Mutating an antibody against a DUF5340 family protein

The target is a DUF5340 family protein from Anthocerotibacteraceae, or possibly one domain of it: MQHMPVPAPILYETLLALLEQQTMDRATREDPKSVSQVQEVIRTLRKALALQKQMEEHWTTQGFLIDHRWS

The starting antibody Fv is: VH: QVQLQQSGAEVKKPGESLKISCKGSGYDSDDLSFGWVRQMPGKGLEWMGIIDLLIDEIRYSPSFQGQVTISADKSISTAYMQWSSLKASDTAMYYCARVEILGYSESSGHYSILLDIWGQGTMVTVSS VL: DIQMTQSPSTLSASVGDRVTITCRASQSIGLRLAWYQQKPGKAPKLLIYQALILQSGVPSRFSGSESGTEFTLTISSLQPDDFATYYCQQGREAPYTFGQGTKLEIK

In silico complex, binder last:
């Protein structure tokens, strides 16, 4: 049995929630010129999770067990 | 620089099908998400739905669920809206817009979004 | 669903006036509010996002404010180009509802 350890999706979601719910609002009020960069961090994290899901799909077809760490 | 170009105006009869398009250009990123907004003659703006091309997910407003079909072709950066059988009440201006999706949670189903760039609109007229 | 209530529905004003348009959300949306300007026969144009941030290329006479669930668009000195219909939209959660619009007319 072959395990493939990867970050649990909740870890990405926690980072995205913090950025969207706290960082965006603070940047909006305190440093609005930086908001576009915060948006870029969010886009990048969303893409990383999507790529991970594609890799997981491939590994599952190859007989690996996906091991989401640490949820 | 980022532009959304919509297909031309349509004049149709009730019962006919229709597919309208929205093509994005001038993008810096690989993925584009599209939103659709209806404006009936003399009325306000109504959100119809979005397509998130990063995760291949479509969300409809409850008011439009089952009334239209949203789709896209990533390879040509184009979103579509389609009716199988038009009604006179479908007469409206239809806008597409670029969607920035700012928040994501599978457990809550919440997306935070912004419609920042709009297409020029496609007028659809349905009359006997 | 989050309802967006816009007031007034119609506003008459003269060039040079300070005008204020209000939008109220039926529940908390944080700062996830956008303001749009629409002229007859044209697509909406984004003016303000995150309730407070002026979109690039929008004149500085436009500003946004927020207090709880109440949001305000202010035009500090009205210009001829500003006569249009204005919409707010909440972007917090689906359905991403618009206010009903405010038509700003020349007095």
């Amino acid at each position: 049995m072959q395990h493939m350890p990867v970050p649990a999706p909740i870890l990405y979601e926690t980072l995205l929630a913090l950025l969207e719910q706290q960082t965006m609002d603070r940047a909006t009020r305190e440093d609005p010129k930086s908001v576009s960069q915060v948006q870029e961090v969010i886009r990048t994290l969303r893409k990383a999770l999507a790529l991970q899901k594609q890799m997981e799909e491939h590994w599952t077809t190859q007989g690996f067990l996906i091991d989401h760490r640490w949820s | 620089q980022v532009q959304l170009q919509q297909s031309g105006a349509e004049v149709k009869k009730p019962g006919e099908s229709l597919k309208i398009s929205c093509k994005g250009s001038g993008y810096d990123s690989d993925d584009l998400s599209f939103g659709w907004v209806r404006q009936m003659p003399g009325k306000g703006l109504e959100w119809m739905g979005i397509i998130d091309l990063l995760i291949d997910e479509i969300r409809y407003s409850p008011s439009f669920q089952g009334q239209v079909t949203i789709s896209a072709d990533k390879s040509i950066s184009t979103a579509y809206m389609q009716w199988s059988s038009l009604k006179a009440s479908d007469t409206a201006m239809y806008y597409c817009a670029r969607v920035e999706i700012l928040g994501y949670s599978e457990s809550s189903g919440h997306y935070s979004i912004l419609l920042d760039i709009w297409g020029q609109g496609t007028m659809v007229t349905v009359s006997s | 669903d989050i309802q967006m209530t816009q007031s007034p529905s119609t506003l008459s004003a003269s060039v040079g006036d300070r005008v204020t348009i209000t939008c109220r959300a039926s529940q908390s949306i944080g700062l996830r509010l956008a303001w749009y300007q629409q002229k007859p026969g044209k697509a909406p144009k984004l003016l303000i996002y995150q309730a407070l941030i002026l979109q690039s290329g929008v004149p500085s006479r436009f500003s946004g404010s927020e207090s709880g669930t109440e949001f305000t668009l202010t035009i500090s000195s009205l210009q001829p180009d500003d006569f249009a219909t204005y919409y707010c939209q909440q972007g917090r959660e689906a359905p991403y509802t618009f206010g009903q619009g405010t038509k700003l007319e020349i007095k």

Every structure and every effect on binding here is a computer prediction, and none has been measured.

The first variant is H:I101D (H: and L: mark the antibody's heavy and light chains, target residues have no prefix, and each chain is numbered sequentially). In the starting design, our initial template, this CDR-H3 isoleucine rests against R46. Does the mutation disrupt association with the target?

Prediction: Yes, association is weakened, so the template stays. The aspartate forms a salt bridge with R46, but neighboring H:E100 loses its packing against R43. H:D52 already pairs with R46, so a second acid may add too little to pay for shedding its water.

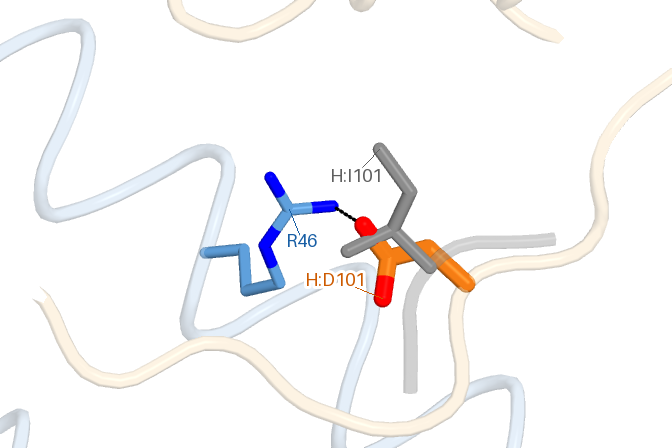
H:I101D beside R46, with the old side chain in gray, the new one in orange and the target in blue. Dashes in these pictures mark polar contacts in a single prediction; the text goes by what most predictions agree on, which may be fewer bonds.

H:L54W enlarges a CDR-H2 leucine that lies against R46, K47 and A50. True or false: this variant and the template bind about equally?

Prediction: False; the variant binds far worse and is dropped. Tryptophan keeps K47 and A50 but loses R46, and H:E100 again stops packing against R43. The large ring probably fits this stretch of helix less well than leucine.

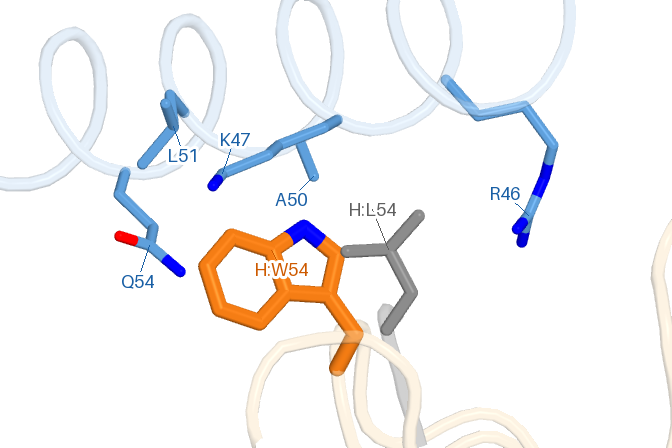
H:L54W with R46, K47 and A50.

L:Y49V shrinks a framework tyrosine that only grazes V35. What happens to binding?

Prediction: It likely stays put, and the template is unchanged. Valine makes no lasting contact, while L:Q50 picks up packing against T28. The tyrosine seems to contribute little.

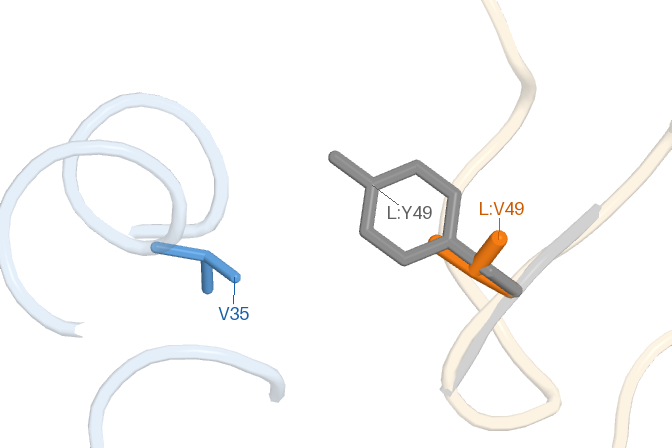
L:Y49V near V35.

H:E100I replaces a CDR-H3 glutamate that packs and forms a salt bridge with R43, and L:L52V shortens a CDR-L2 leucine resting on T28. Is the double variant a better, worse or equivalent binder?

Prediction: Equivalent, and neither mutation is kept. The isoleucine just brushes Q39, and the valine hardly reaches T28. Both original contacts look dispensable, although one mutation could be masking the other.

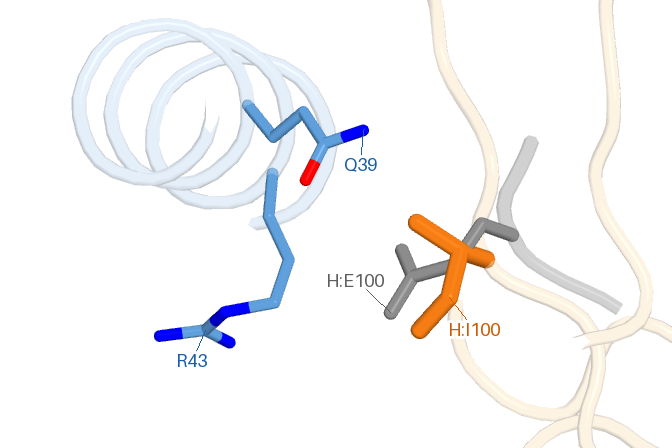
H:E100I with Q39 and R43.

H:G103T adds a side chain in CDR-H3, where glycine makes only glancing contact with E20. Does it hurt or help binding?

Prediction: Neither, so glycine stays. Threonine packs against E20, which suggests there is room for a small side chain but little reward for it.

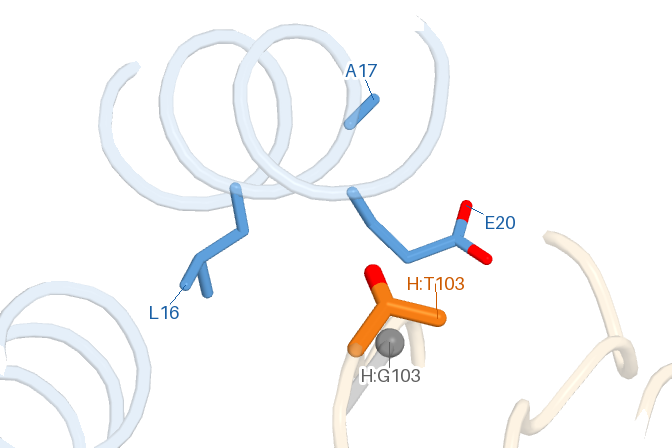
H:G103T near L16, A17 and E20.

H:L54W returns, now with H:E100Q. The leucine touches R46, K47 and A50, and the glutamate pairs with R43. Does the combination disrupt association?

Prediction: Yes, association is weakened, and both mutations are discarded. Tryptophan holds only K47, and glutamine has no stable contact. H:D31 takes over the salt bridge to R43, while packing by H:S112 on E20 and L:Q50 on M24 disappears. Given its result alone, tryptophan is the likelier cause.

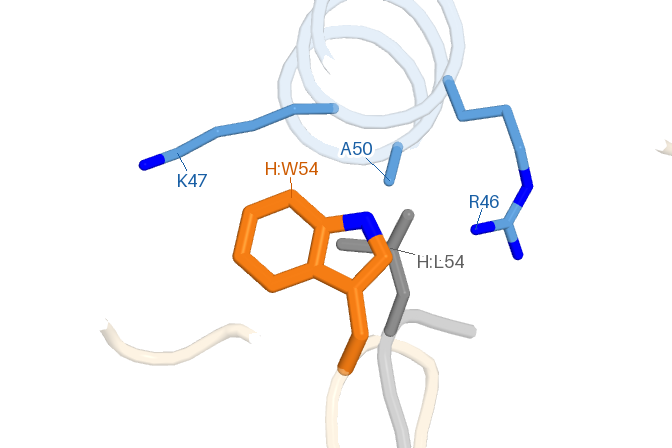
H:L54W with R46, K47 and A50.

L:L31N swaps out a CDR-L1 leucine nestled against D25, T28 and R29. Would it be true to say that variant and template bind about equally?

Prediction: No; the variant binds far worse, and leucine stays. The complex has no reliable modelled arrangement, so new contacts cannot be described. Leucine plausibly covers the nonpolar parts of these three side chains in a way that polar asparagine cannot.

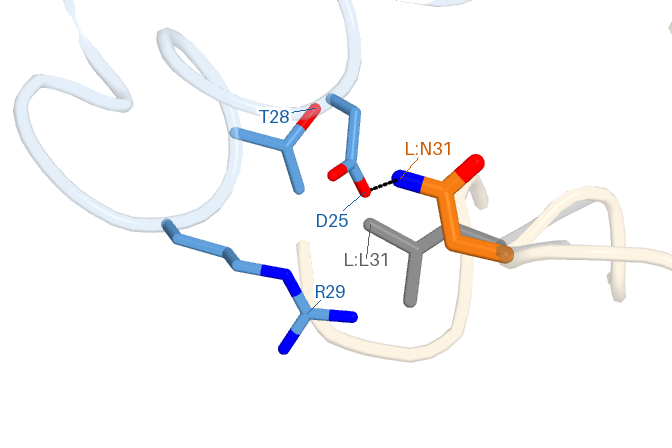
L:L31N with D25, T28 and R29.

H:E100M puts an uncharged, flexible side chain in place of the glutamate paired with R43. What becomes of binding?

Prediction: It likely holds steady, and the template stands. Methionine packs against R43, and H:D31 supplies a replacement salt bridge. H:D30 also meets K47, and H:Y104 meets L16. Having another acid nearby may make the glutamate's charge expendable.

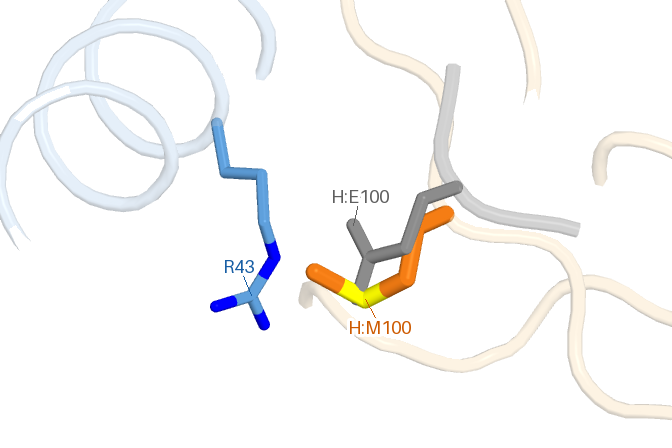
H:E100M beside R43.

L:R92Q removes the charge from a CDR-L3 arginine with no consistent target contact. Is the result better, worse or equivalent?

Prediction: A better binder, which becomes the template. Glutamine itself only skims E20. The new hydrogen bonds appear in CDR-H3, where H:S105 and the backbones of H:E106 and H:S107 engage E13. Removing the arginine may let that loop settle differently, though the contacts do not show how.

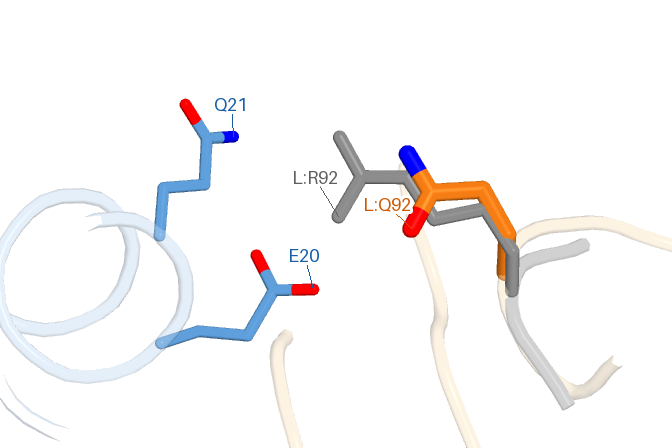
L:R92Q near E20 and Q21.

H:S105N and H:S112R change two CDR-H3 serines. The first packs against and hydrogen-bonds to E13, and the second hydrogen-bonds to E20. Does the pair help or hurt?

Prediction: It hurts greatly, and both serines stay. Neither new residue holds a contact, and the bonds from H:E106 and H:S107 to E13 vanish too. Larger side chains may keep the loop from approaching these glutamates, but the two effects cannot be separated.

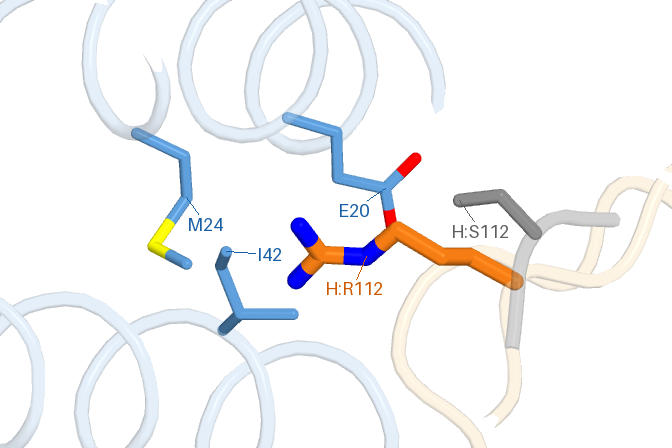
H:S112R with E20, M24 and I42.

H:S33A alters a CDR-H1 serine with no regular target contact, and H:I55L reshapes a CDR-H2 isoleucine that lightly touches R46 and A50. Do they disrupt association?

Prediction: No, association is promoted, and both join the template. Alanine still makes no steady contact, but leucine packs against L49, A50 and K53. R46 gains a salt bridge from H:D31 and a hydrogen bond from the H:G103 backbone. At E20, the H:S112 backbone gains a bond as H:H110 lets go, and H:E106 no longer crowds the like-charged E13. Leucine's branching may suit this hydrophobic patch, although neither mutation is tested alone.

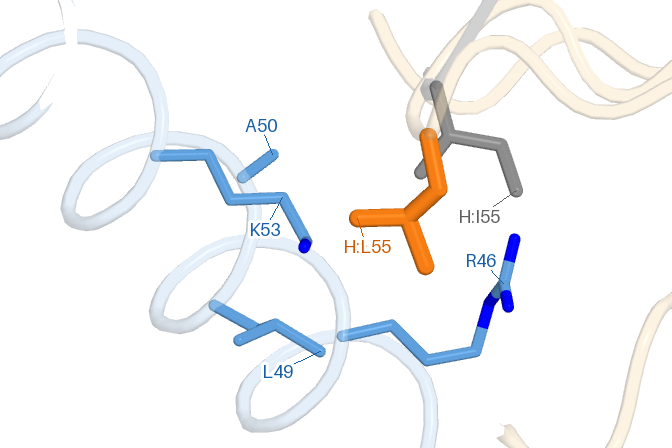
H:I55L with R46, L49, A50 and K53.

H:G109R places arginine at a CDR-H3 glycine that has no stable contact with the target. Variant and template bind about equally: true or false?

Prediction: True, about equally, so the mutation is left out. Arginine finds no partner either. Elsewhere the loop trades contacts, losing hydrogen bonds to R46 and K53 while H:Y104 meets L16, with no apparent net effect.

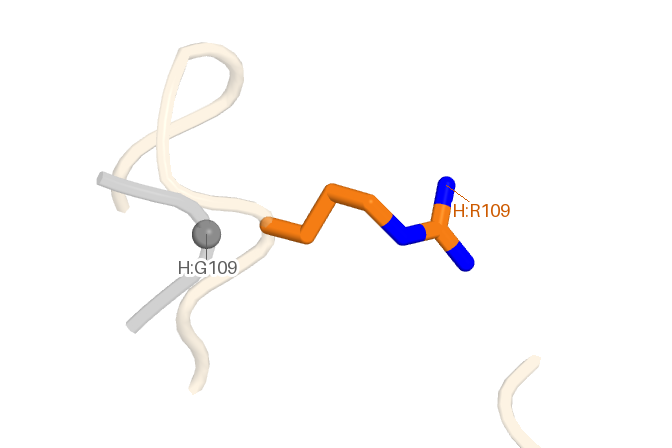
H:G109R, with no target residue close enough to draw.

H:E106P replaces a CDR-H3 glutamate that forms a salt bridge with K53 and bonds to E13 through its backbone. How does binding respond?

Prediction: It likely stays level, and the template is retained. Proline, which has neither a charge nor a backbone NH, packs against E13 instead, and H:Y104 loses its hydrogen bond to K53. These polar contacts may be worth little, or the new packing may offset them.

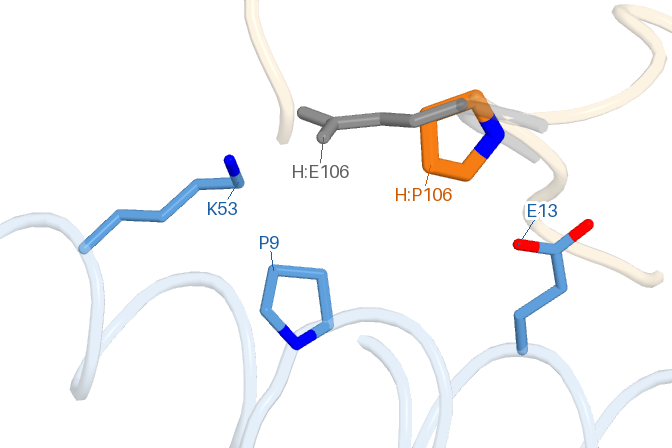
H:E106P with P9, E13 and K53.

H:S112D changes the serine that packs against E20 and hydrogen-bonds to E20 and Q21. With it comes L:Y49L, at the tyrosine grazing V35 and Q39. Is this binder better, worse or equivalent?

Prediction: A worse binder, so neither is adopted. Aspartate keeps the packing and backbone bond to E20 but loses the side-chain bonds and sets one negative charge beside another. Leucine only brushes Q39, and salt bridges around R46 and K47 reshuffle. Since valine was tolerated at L:Y49, repulsion from E20 is the more plausible cause, though it is not isolated.

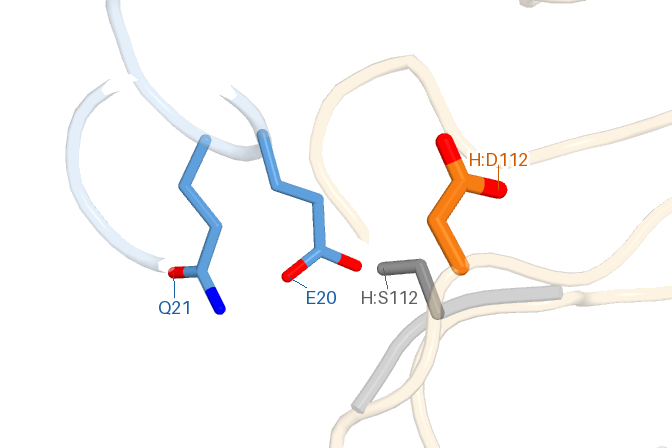
H:S112D with E20 and Q21.

H:S107M lengthens a CDR-H3 serine that now scarcely touches E13. Does that hurt or help?

Prediction: Neither, and serine remains. Methionine touches E13 just as lightly, and the loop exchanges several hydrogen bonds. The extra hydrophobic surface seems to have nothing to settle against.

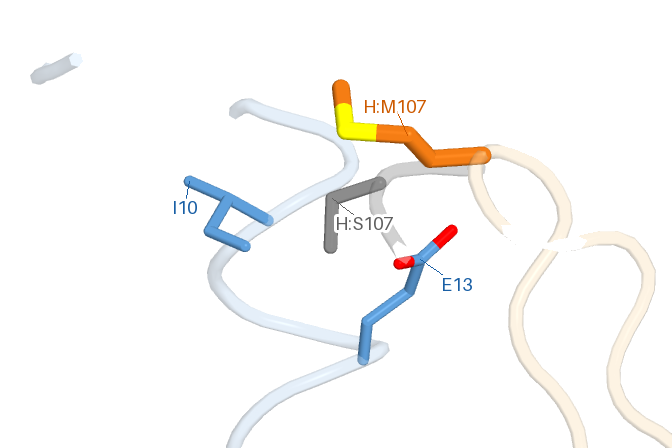
H:S107M near I10 and E13.

H:E100W brings a large aromatic ring to the glutamate that forms a salt bridge with R43. Is association disrupted?

Prediction: No, it is essentially unaffected, and the template carries on. Tryptophan packs against R43, while the salt bridges from H:D30 to K47 and H:D31 to R46 are lost. As with methionine, packing along the arginine appears to serve about as well as pairing with its charge.

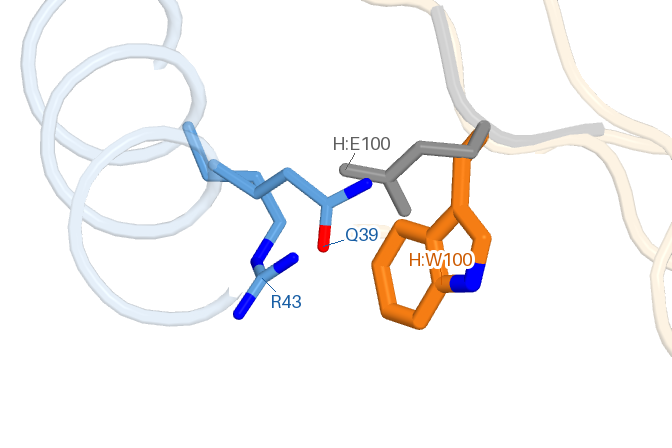
H:E100W with Q39 and R43.

H:L102F makes an aromatic residue of a CDR-H3 leucine that currently packs against I42. Is it true that variant and template bind about equally?

Prediction: No; the variant binds better and becomes the template. Phenylalanine packs against M24 and Q39 instead of I42. The salt bridges from H:D31 to R46 and H:E106 to K53 disappear, which suggests that the ring's fit between those two residues matters more than these charge pairs.

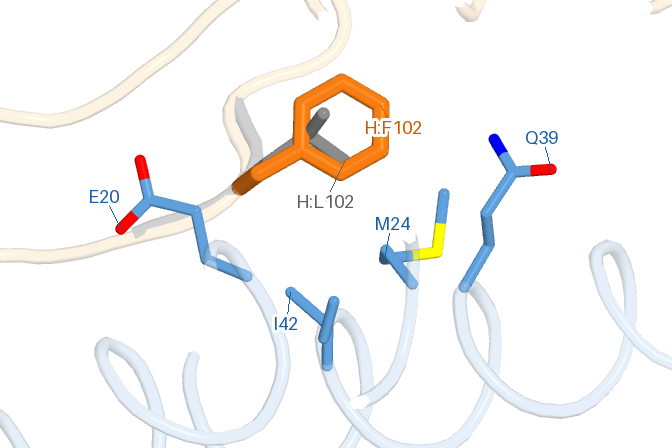
H:L102F with E20, M24, Q39 and I42.

The best design overall carries H:S33A, H:I55L, H:L102F and L:R92Q. It has a confidently modelled interface and is predicted to bind far better than the starting antibody.

Its sequence is: VH: QVQLQQSGAEVKKPGESLKISCKGSGYDSDDLAFGWVRQMPGKGLEWMGIIDLLLDEIRYSPSFQGQVTISADKSISTAYMQWSSLKASDTAMYYCARVEIFGYSESSGHYSILLDIWGQGTMVTVSS VL: DIQMTQSPSTLSASVGDRVTITCRASQSIGLRLAWYQQKPGKAPKLLIYQALILQSGVPSRFSGSESGTEFTLTISSLQPDDFATYYCQQGQEAPYTFGQGTKLEIK

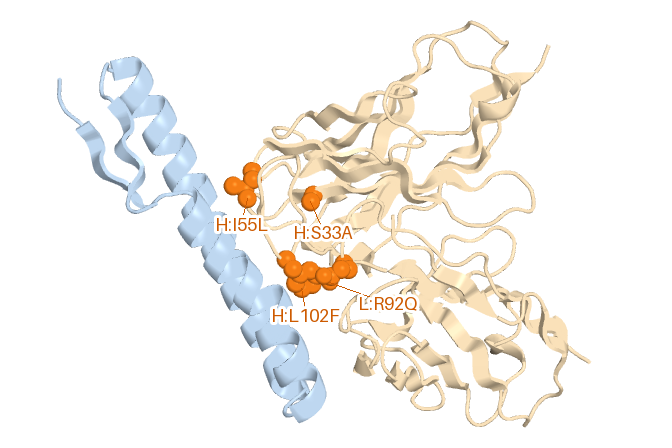
The final complex, with the target in pale blue, the antibody in pale orange and the mutated side chains as orange spheres.

The predictions favor well-fitted hydrophobic side chains against this target's helices. These are leucine at L:31 on D25, T28 and R29, leucine at H:54 on R46, K47 and A50, isoleucine at H:101 on R46, and phenylalanine at H:102 on M24 and Q39. Leucine at H:55, on L49, A50 and K53, also looks favorable, though it arrived together with H:S33A.

Around that packing, the predictions favor keeping small serines at H:105 and H:112 to hydrogen-bond with E13 and E20, and neutral glutamine over arginine at L:92, where it finally bonds to Q21. Salt bridges from H:D52 to R46, L:R32 to D25 and L:E66 to R29 appear in both the starting and final models, but their importance is untested. H:100 tolerates quite different side chains, and the substitutions tried at H:103, H:106, H:107 and H:109 make little difference.

The changes to avoid, on these predictions, are asparagine at L:31, tryptophan at H:54, aspartate at H:101, enlarging both serines together and, probably, placing an acid beside E20.